The target is a DUF3284 domain-containing protein from Lactobacillus.

Target sequence: MRADTLTYRYVYQSPQNKLYQTLLDQQLKYFKYHDANITSLHEGDEISTNLKTKIRNLDSATTIKVTKIVPNKEFQLETHQPGDHNITQTFKFDKNVNGKNELVYSEQTNIKTVRGQSYFFLTALLYKFFYNRGMKKKLQYLDKIALGVA

Starting minibinder sequence: MFLQEQLDKLFQFRMSLIELIEIAATKKLSEEEVEEKFKDLFFDMVGDDYDEEAEKIYRIGLKELIKIKKQ

Here is the predicted structure of the unmutated complex.
């Protein structure tokens, strides 16, 4: 079994602590939407979600758990999906090789071996395309909020 | 819009694409049916942001999907 990691790098303009807090505030709103009893995020907090697939219209019951909070530096979630599929979502705040403030978002999966290399190529290509477009817009918006201009 | 809602939409797309790949591999659908289903998934994701890059990615993705069907 091979773990695949998708990474998106965003050079942010806001102060690191403000962008980190903005991220956590957005994640808290999401957790509260699914469990109104959650008033702040702690390691170990867990919610359940369910999405229907579009081809077979099957329920995809998932759980999402906060696995790591390192103030101003790191935030991590672990998602469990049907079929023992795990996705680890990690946000790291650091400086890149050019000394610029960079938020690195990654998704690491422990996907079981699937038939054919086209399976990995096709899913990775399309996911990455939509991922890059979506994450760019969202992280730009979060940065604007953290700067106080949005 | 919550950041995680965008990630949920990406997750839904991934699972739906895997379903379509699996169905295409069974050869139970015609090439036209596979293309129709892929088109629906792809353009639902792209929405109003369709451009030349999206067109290229669509064609590459469709070609790979049909290749899987023919195997």

Every structure described here, and every gain, loss or lack of change in binding, is a computational estimate rather than a measurement.

The first design carried D51->L, in a loop of the binder, and was predicted to bind much worse than the starting sequence. D51 had formed a salt bridge with target R133, whereas leucine found no stable partner. A backbone hydrogen bond from binder D49 to the same arginine also disappeared, suggesting that the aspartate helped hold this loop against the target.

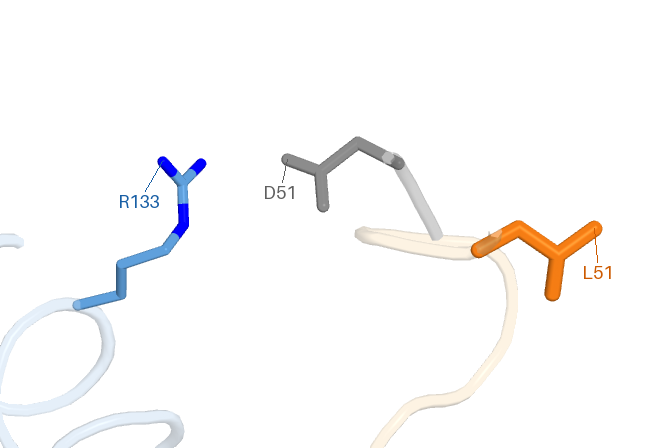
D51->L beside target R133, with the old side chain in gray, the new one in orange and target residues in blue. These views use one predicted model apiece and draw its polar contacts as dashes; only those that persist from model to model count as bonds in the text.

With F42->L, in the binder's second helix, predicted affinity decreased sharply. The phenylalanine had rested against target L126 and F130, and leucine kept only L126. Contacts also shifted along the binder's first helix, some gained and some lost. Leucine is hydrophobic too, but it probably could not cover this patch as the broad aromatic ring had.

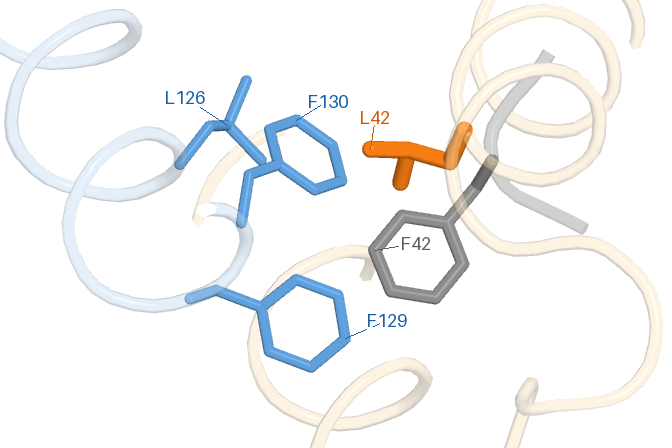
F42->L with target L126, F129 and F130.

Q4->L, near the start of the first helix, made the binder far less likely to bind, by the model. Glutamine had touched target Y30, and leucine added Q27, F31 and L77. Elsewhere, however, binder F11, A54 and I68 lost contact with target L51, F129 and S118, respectively. The local gains do not explain the result, though the distant losses may mean that the whole binder sat less well.

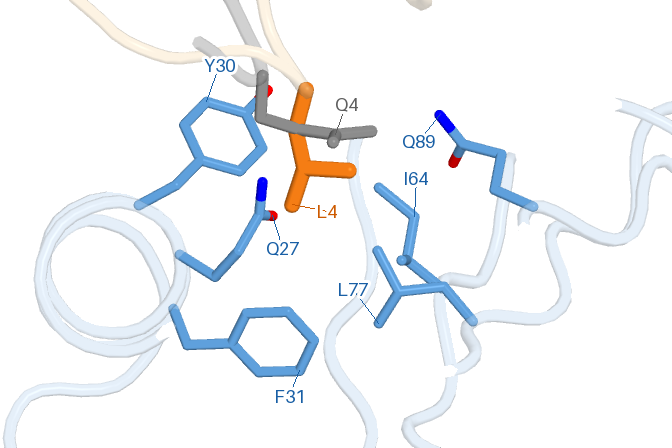
Q4->L among target Q27, Y30, F31, I64, L77 and Q89.

The substitution L7->I, also in the first helix, increased predicted affinity. Both side chains lay against target Y105, so the visible differences were elsewhere: binder F11 traded target Q81 for Q89 and E107, binder M15 reached target T53, and binder M1 lost its contact with target K138. Isoleucine branches closer to the backbone, which may have settled the helix a little differently. This became the best design so far, and I7 was carried forward.

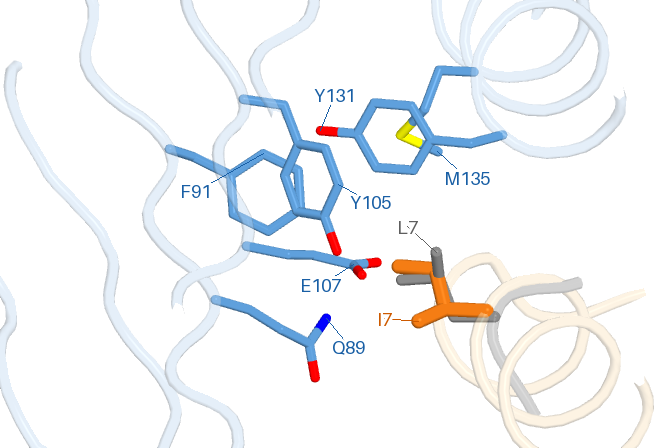
L7->I among target Q89, F91, Y105, E107, Y131 and M135.

Next door, Q6->E left predicted affinity about the same. Glutamine had donated a hydrogen bond to the backbone of target G134 and touched K138. Glutamate, which lacks that donor, kept only the lysine contact. Either the bond was worth little or a negative charge near the lysine made up for it. The binder retained Q6.

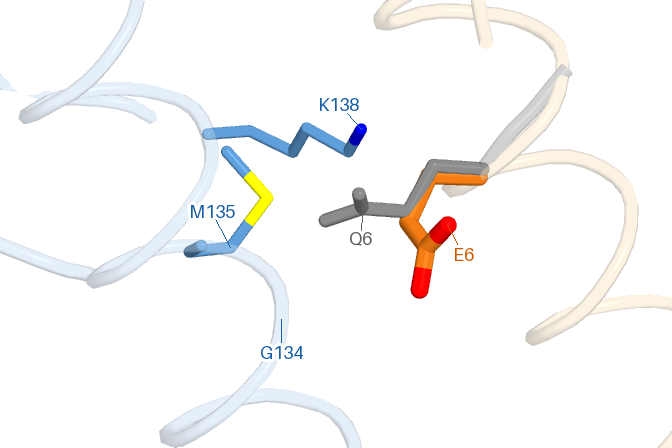
Q6->E with target G134, M135 and K138.

The design with A25->G, at the far end of the first helix, was predicted to bind about as well as the best design so far. Alanine had only grazed target Y119, and glycine made no lasting contact. There was apparently little to lose at this edge of the interface, and the substitution was not kept.

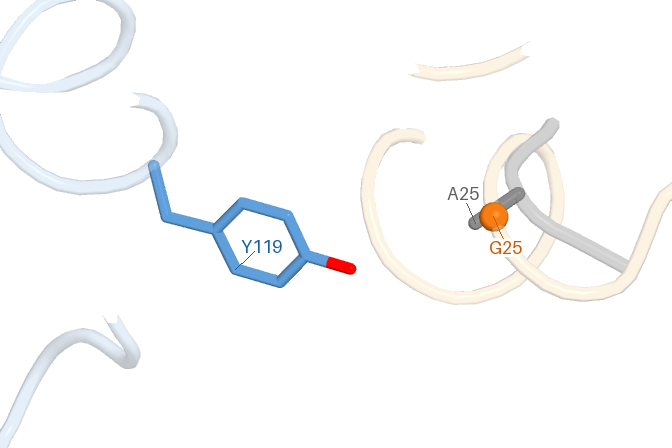
A25->G near target Y119.

S16->F, midway along the first helix, was predicted to make binding much weaker. Serine had sat against target K54 and hydrogen-bonded to its backbone. Phenylalanine touched K52, T53 and K54 of that target loop but could not form the bond. Binder Q12 also lost its hydrogen bond to the backbone of target K52, so the bulky ring probably disturbed a close polar fit.

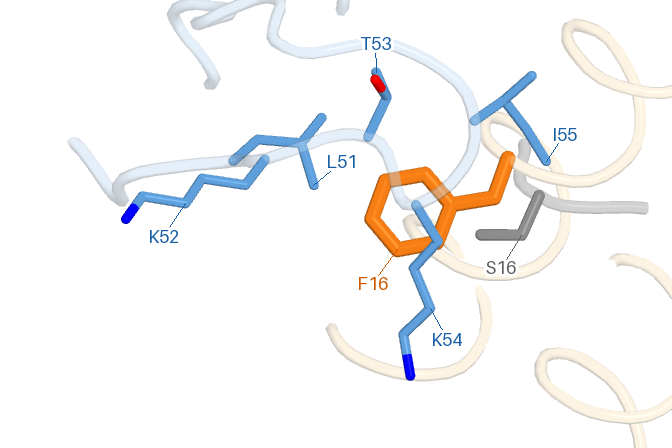
S16->F against target L51, K52, T53, K54 and I55.

Predicted affinity was essentially unchanged by E5->D, early in the first helix. Glutamate had only brushed target Y30, and the shorter aspartate made somewhat firmer contact with it. The negative charge was preserved and the rest of the interface stayed put, which fits a neutral result. E5 remained in place.

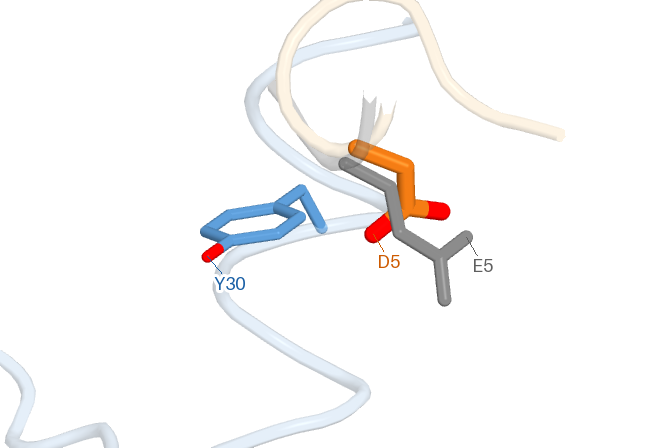
E5->D beside target Y30.

F42->L was then made in the binder carrying I7, and the design was predicted to bind far worse. This time leucine kept target F130 and lost L126, the reverse of the earlier model. Binder F11, M15 and L20 also lost contacts with the target loop running from L51 to I55. In neither background did leucine bridge the hydrophobic pair that phenylalanine had spanned.

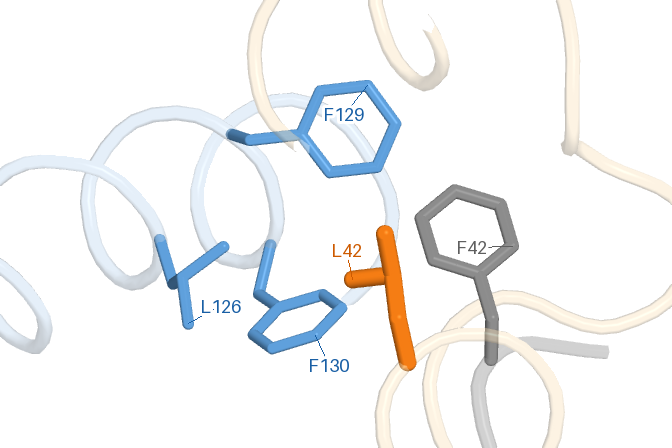
F42->L in the I7 background, with target L126, F129 and F130.

I68->L, near the end of the third helix, left the binder about as likely to bind, by the model. Isoleucine had touched target S118 and Y119, while leucine touched only S118. The two side chains are alike in size and hydrophobicity, and the tyrosine contact seemed dispensable. The binder kept I68.

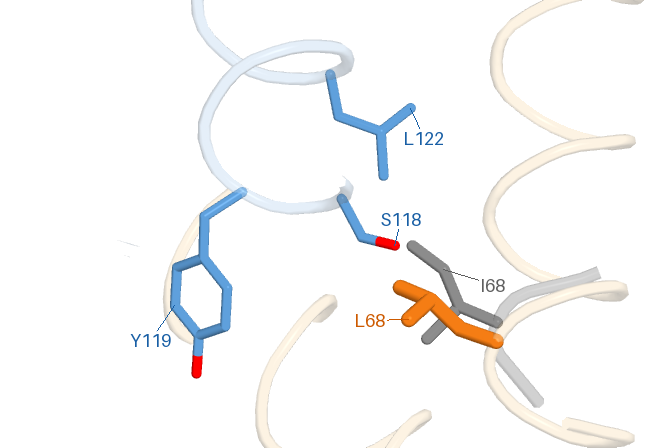
I68->L with target S118, Y119 and L122.

Making F11->R in the first helix had no clear effect on predicted affinity. Phenylalanine had nestled among target L51, I87, Q89 and E107. Arginine kept I87, hydrogen-bonded to T79 and Q89, and formed a salt bridge with E107. This site mixes nonpolar and polar groups, so the new bonds plausibly just offset the lost ring contacts and the cost of taking a charge out of water. F11 stayed.

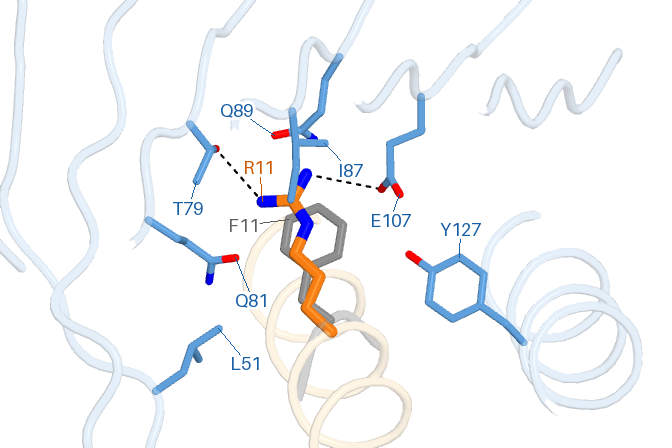
F11->R among target L51, T79, Q81, I87, Q89, E107 and Y127.

A large decrease in predicted affinity followed L10->Y, one position earlier. Leucine had fitted against the target's aromatic Y127, F130 and Y131. Tyrosine retained all of these and added a hydrogen bond to the backbone of F130, so the contacts do not account for the drop. One possibility is that the larger, more rigid side chain strained an already snug fit.

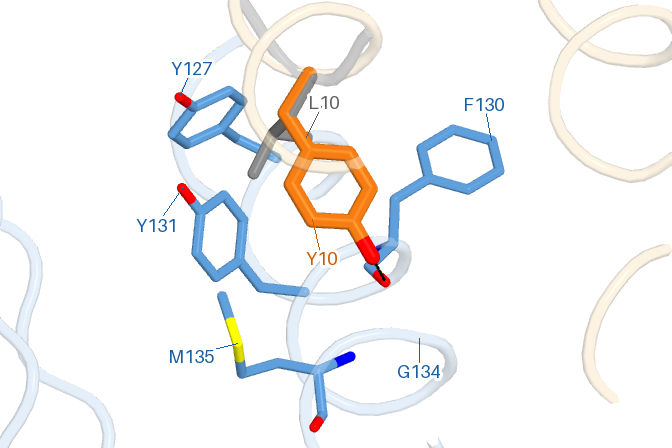
L10->Y with target Y127, F130, Y131, G134 and M135.

The design with R14->Y, a turn further along that helix, was predicted to bind much more weakly. Arginine had lain against target Y127. Tyrosine instead touched H85 and F120, hydrogen-bonding to the histidine. Meanwhile binder L10 lost target F130, and binder F2 moved from target K29 and Y30 to Y141. The new partners may have come at the price of displacing the helix.

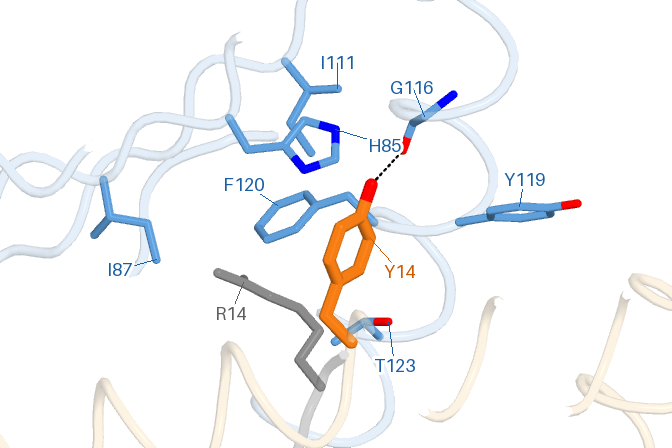
R14->Y among target H85, I87, I111, G116, Y119, F120 and T123.

After L41->F, in the second helix, the binder was predicted to bind worse. Leucine had leaned on target K54, whose long side chain offers some nonpolar surface, but phenylalanine made no consistent contact with the target. Binder L20 also lost target I55. The larger ring seems to have been a poor fit beside this target loop.

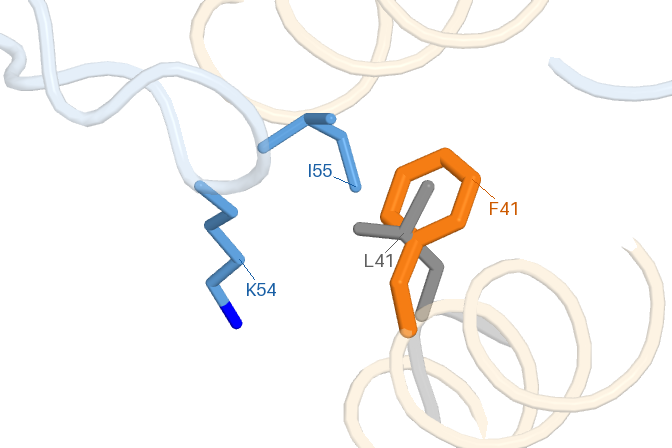
L41->F near target K54 and I55.

At the neighboring position, F42->V decreased predicted affinity. Where phenylalanine had covered target L126 and F130, valine only just reached F130. This agreed with the leucine designs in suggesting that the patch needs a large side chain. Valine was nevertheless less damaging than leucine, a difference the contacts leave unexplained.

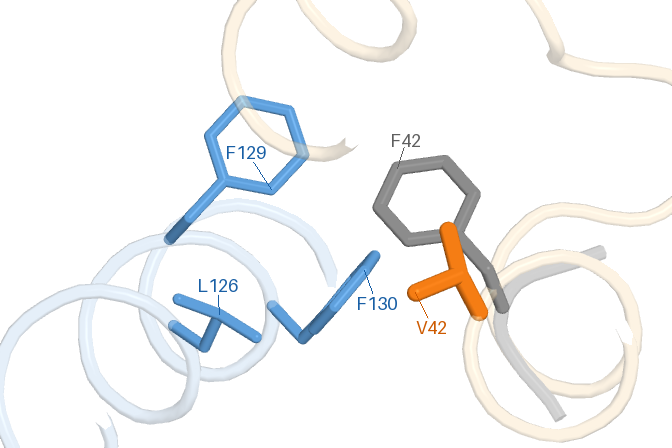
F42->V with target L126, F129 and F130.

With I57->M, in the third helix, the binder was predicted to bind more tightly. Isoleucine had touched only target F129. Methionine kept that contact and extended to L125 and L126, with no changes elsewhere in the interface. Its longer, flexible side chain probably covered more of this hydrophobic helix face without pushing its neighbors aside. The binder with I7 and M57 became the best design so far.

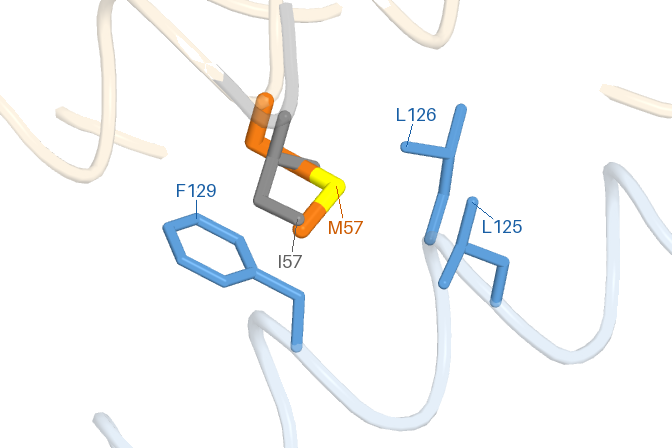
I57->M against target L125, L126 and F129.

E64->I, further along the third helix, made little difference to predicted affinity. Glutamate had touched target L122, and isoleucine added F121. Elsewhere the changes were mixed: binder E19 gained a salt bridge with target R56, for example, while binder M1 lost a backbone hydrogen bond to target K138. Extra hydrophobic contact here brought no net benefit, and E64 was retained.

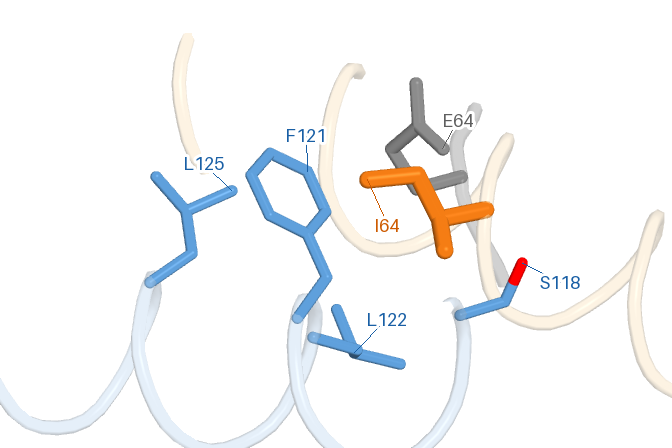
E64->I with target S118, F121, L122 and L125.

When F11->R was made in the binder carrying I7 and M57, predicted affinity stayed roughly level. As before, arginine gave up target L51, kept I87, hydrogen-bonded to T79 and Q89, and paired with E107. Binder I7 lost its contact with target Y105. The repeat supported the idea that aromatic and charged side chains serve about equally well here, and F11 was again kept.

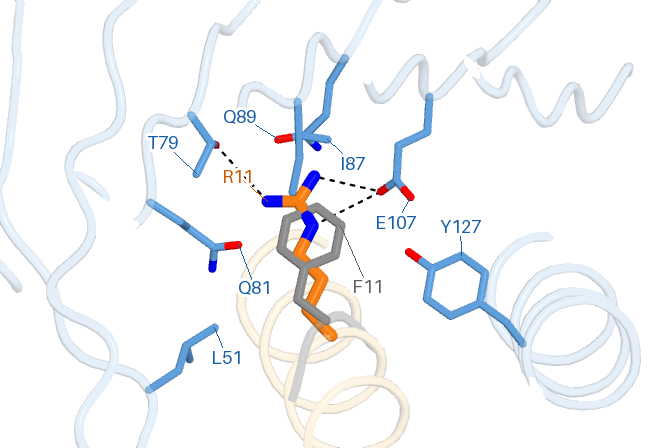
F11->R in the I7 and M57 background, among target L51, T79, Q81, I87, Q89, E107 and Y127.

Q6->Y, in the first helix, made the binder more likely to bind, by the model. In this background glutamine had touched target G134 and K138. Tyrosine preserved both contacts and hydrogen-bonded to the backbone of target F130, while binder L3 gained a backbone hydrogen bond to target Q26. The ring probably lay well over the space left by the target's glycine, with a reach and a hydrogen-bond donor that glutamate had lacked. Y6 was kept.

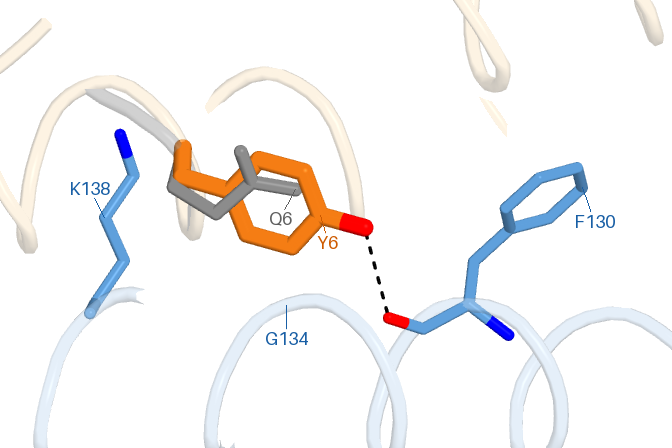
Q6->Y with target F130, G134 and K138.

The best design overall combined Q6->Y, L7->I and I57->M. It was predicted to bind far better than the starting minibinder, and its interface was modelled with confidence.

Final sequence: MFLQEYIDKLFQFRMSLIELIEIAATKKLSEEEVEEKFKDLFFDMVGDDYDEEAEKMYRIGLKELIKIKKQ

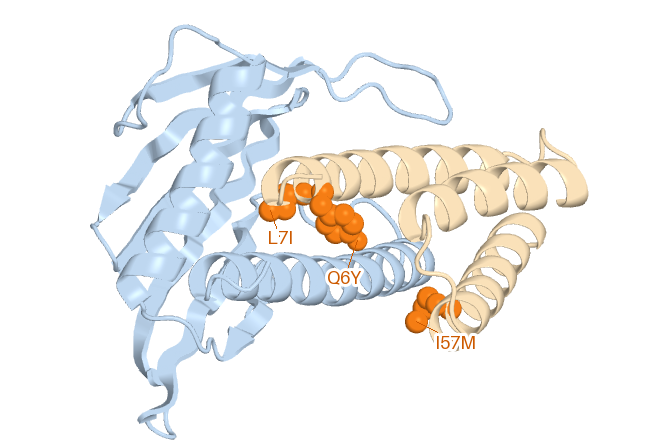
The final complex, with the target in pale blue, the binder in pale orange and the side chains that differ from the start as orange spheres.

The predictions favor a binder that covers the target's hydrophobic helix face, from L122 to Y131, with closely fitted nonpolar side chains. That means leucine rather than tyrosine at binder position 10, a full phenylalanine ring at 42, and methionine at 57 to reach target L125, L126 and F129. Near the start of the binder, they favor isoleucine at 7, against target Y105, and tyrosine at 6, beside target G134 and K138.

Around this core, the predictions favor keeping the binder's small S16 to bond with the backbone of target K54, its L41 beside that lysine, and its acidic D51 opposite target R133. Binder Q4 and R14 are also preferred over the replacements tried. Binder position 11 accepts either phenylalanine or arginine, and positions 5, 25, 64 and 68 tolerated their substitutions without gain.

The changes to avoid, by the model, are shrinking binder position 42, removing the charge at 51, placing leucine at 4, and introducing aromatic rings at 10, 14, 16 or 41. Several of these made new contacts and still lowered predicted affinity. Added contact was favored where it extended an existing fit and left the surrounding interactions intact, and even then it was no guarantee.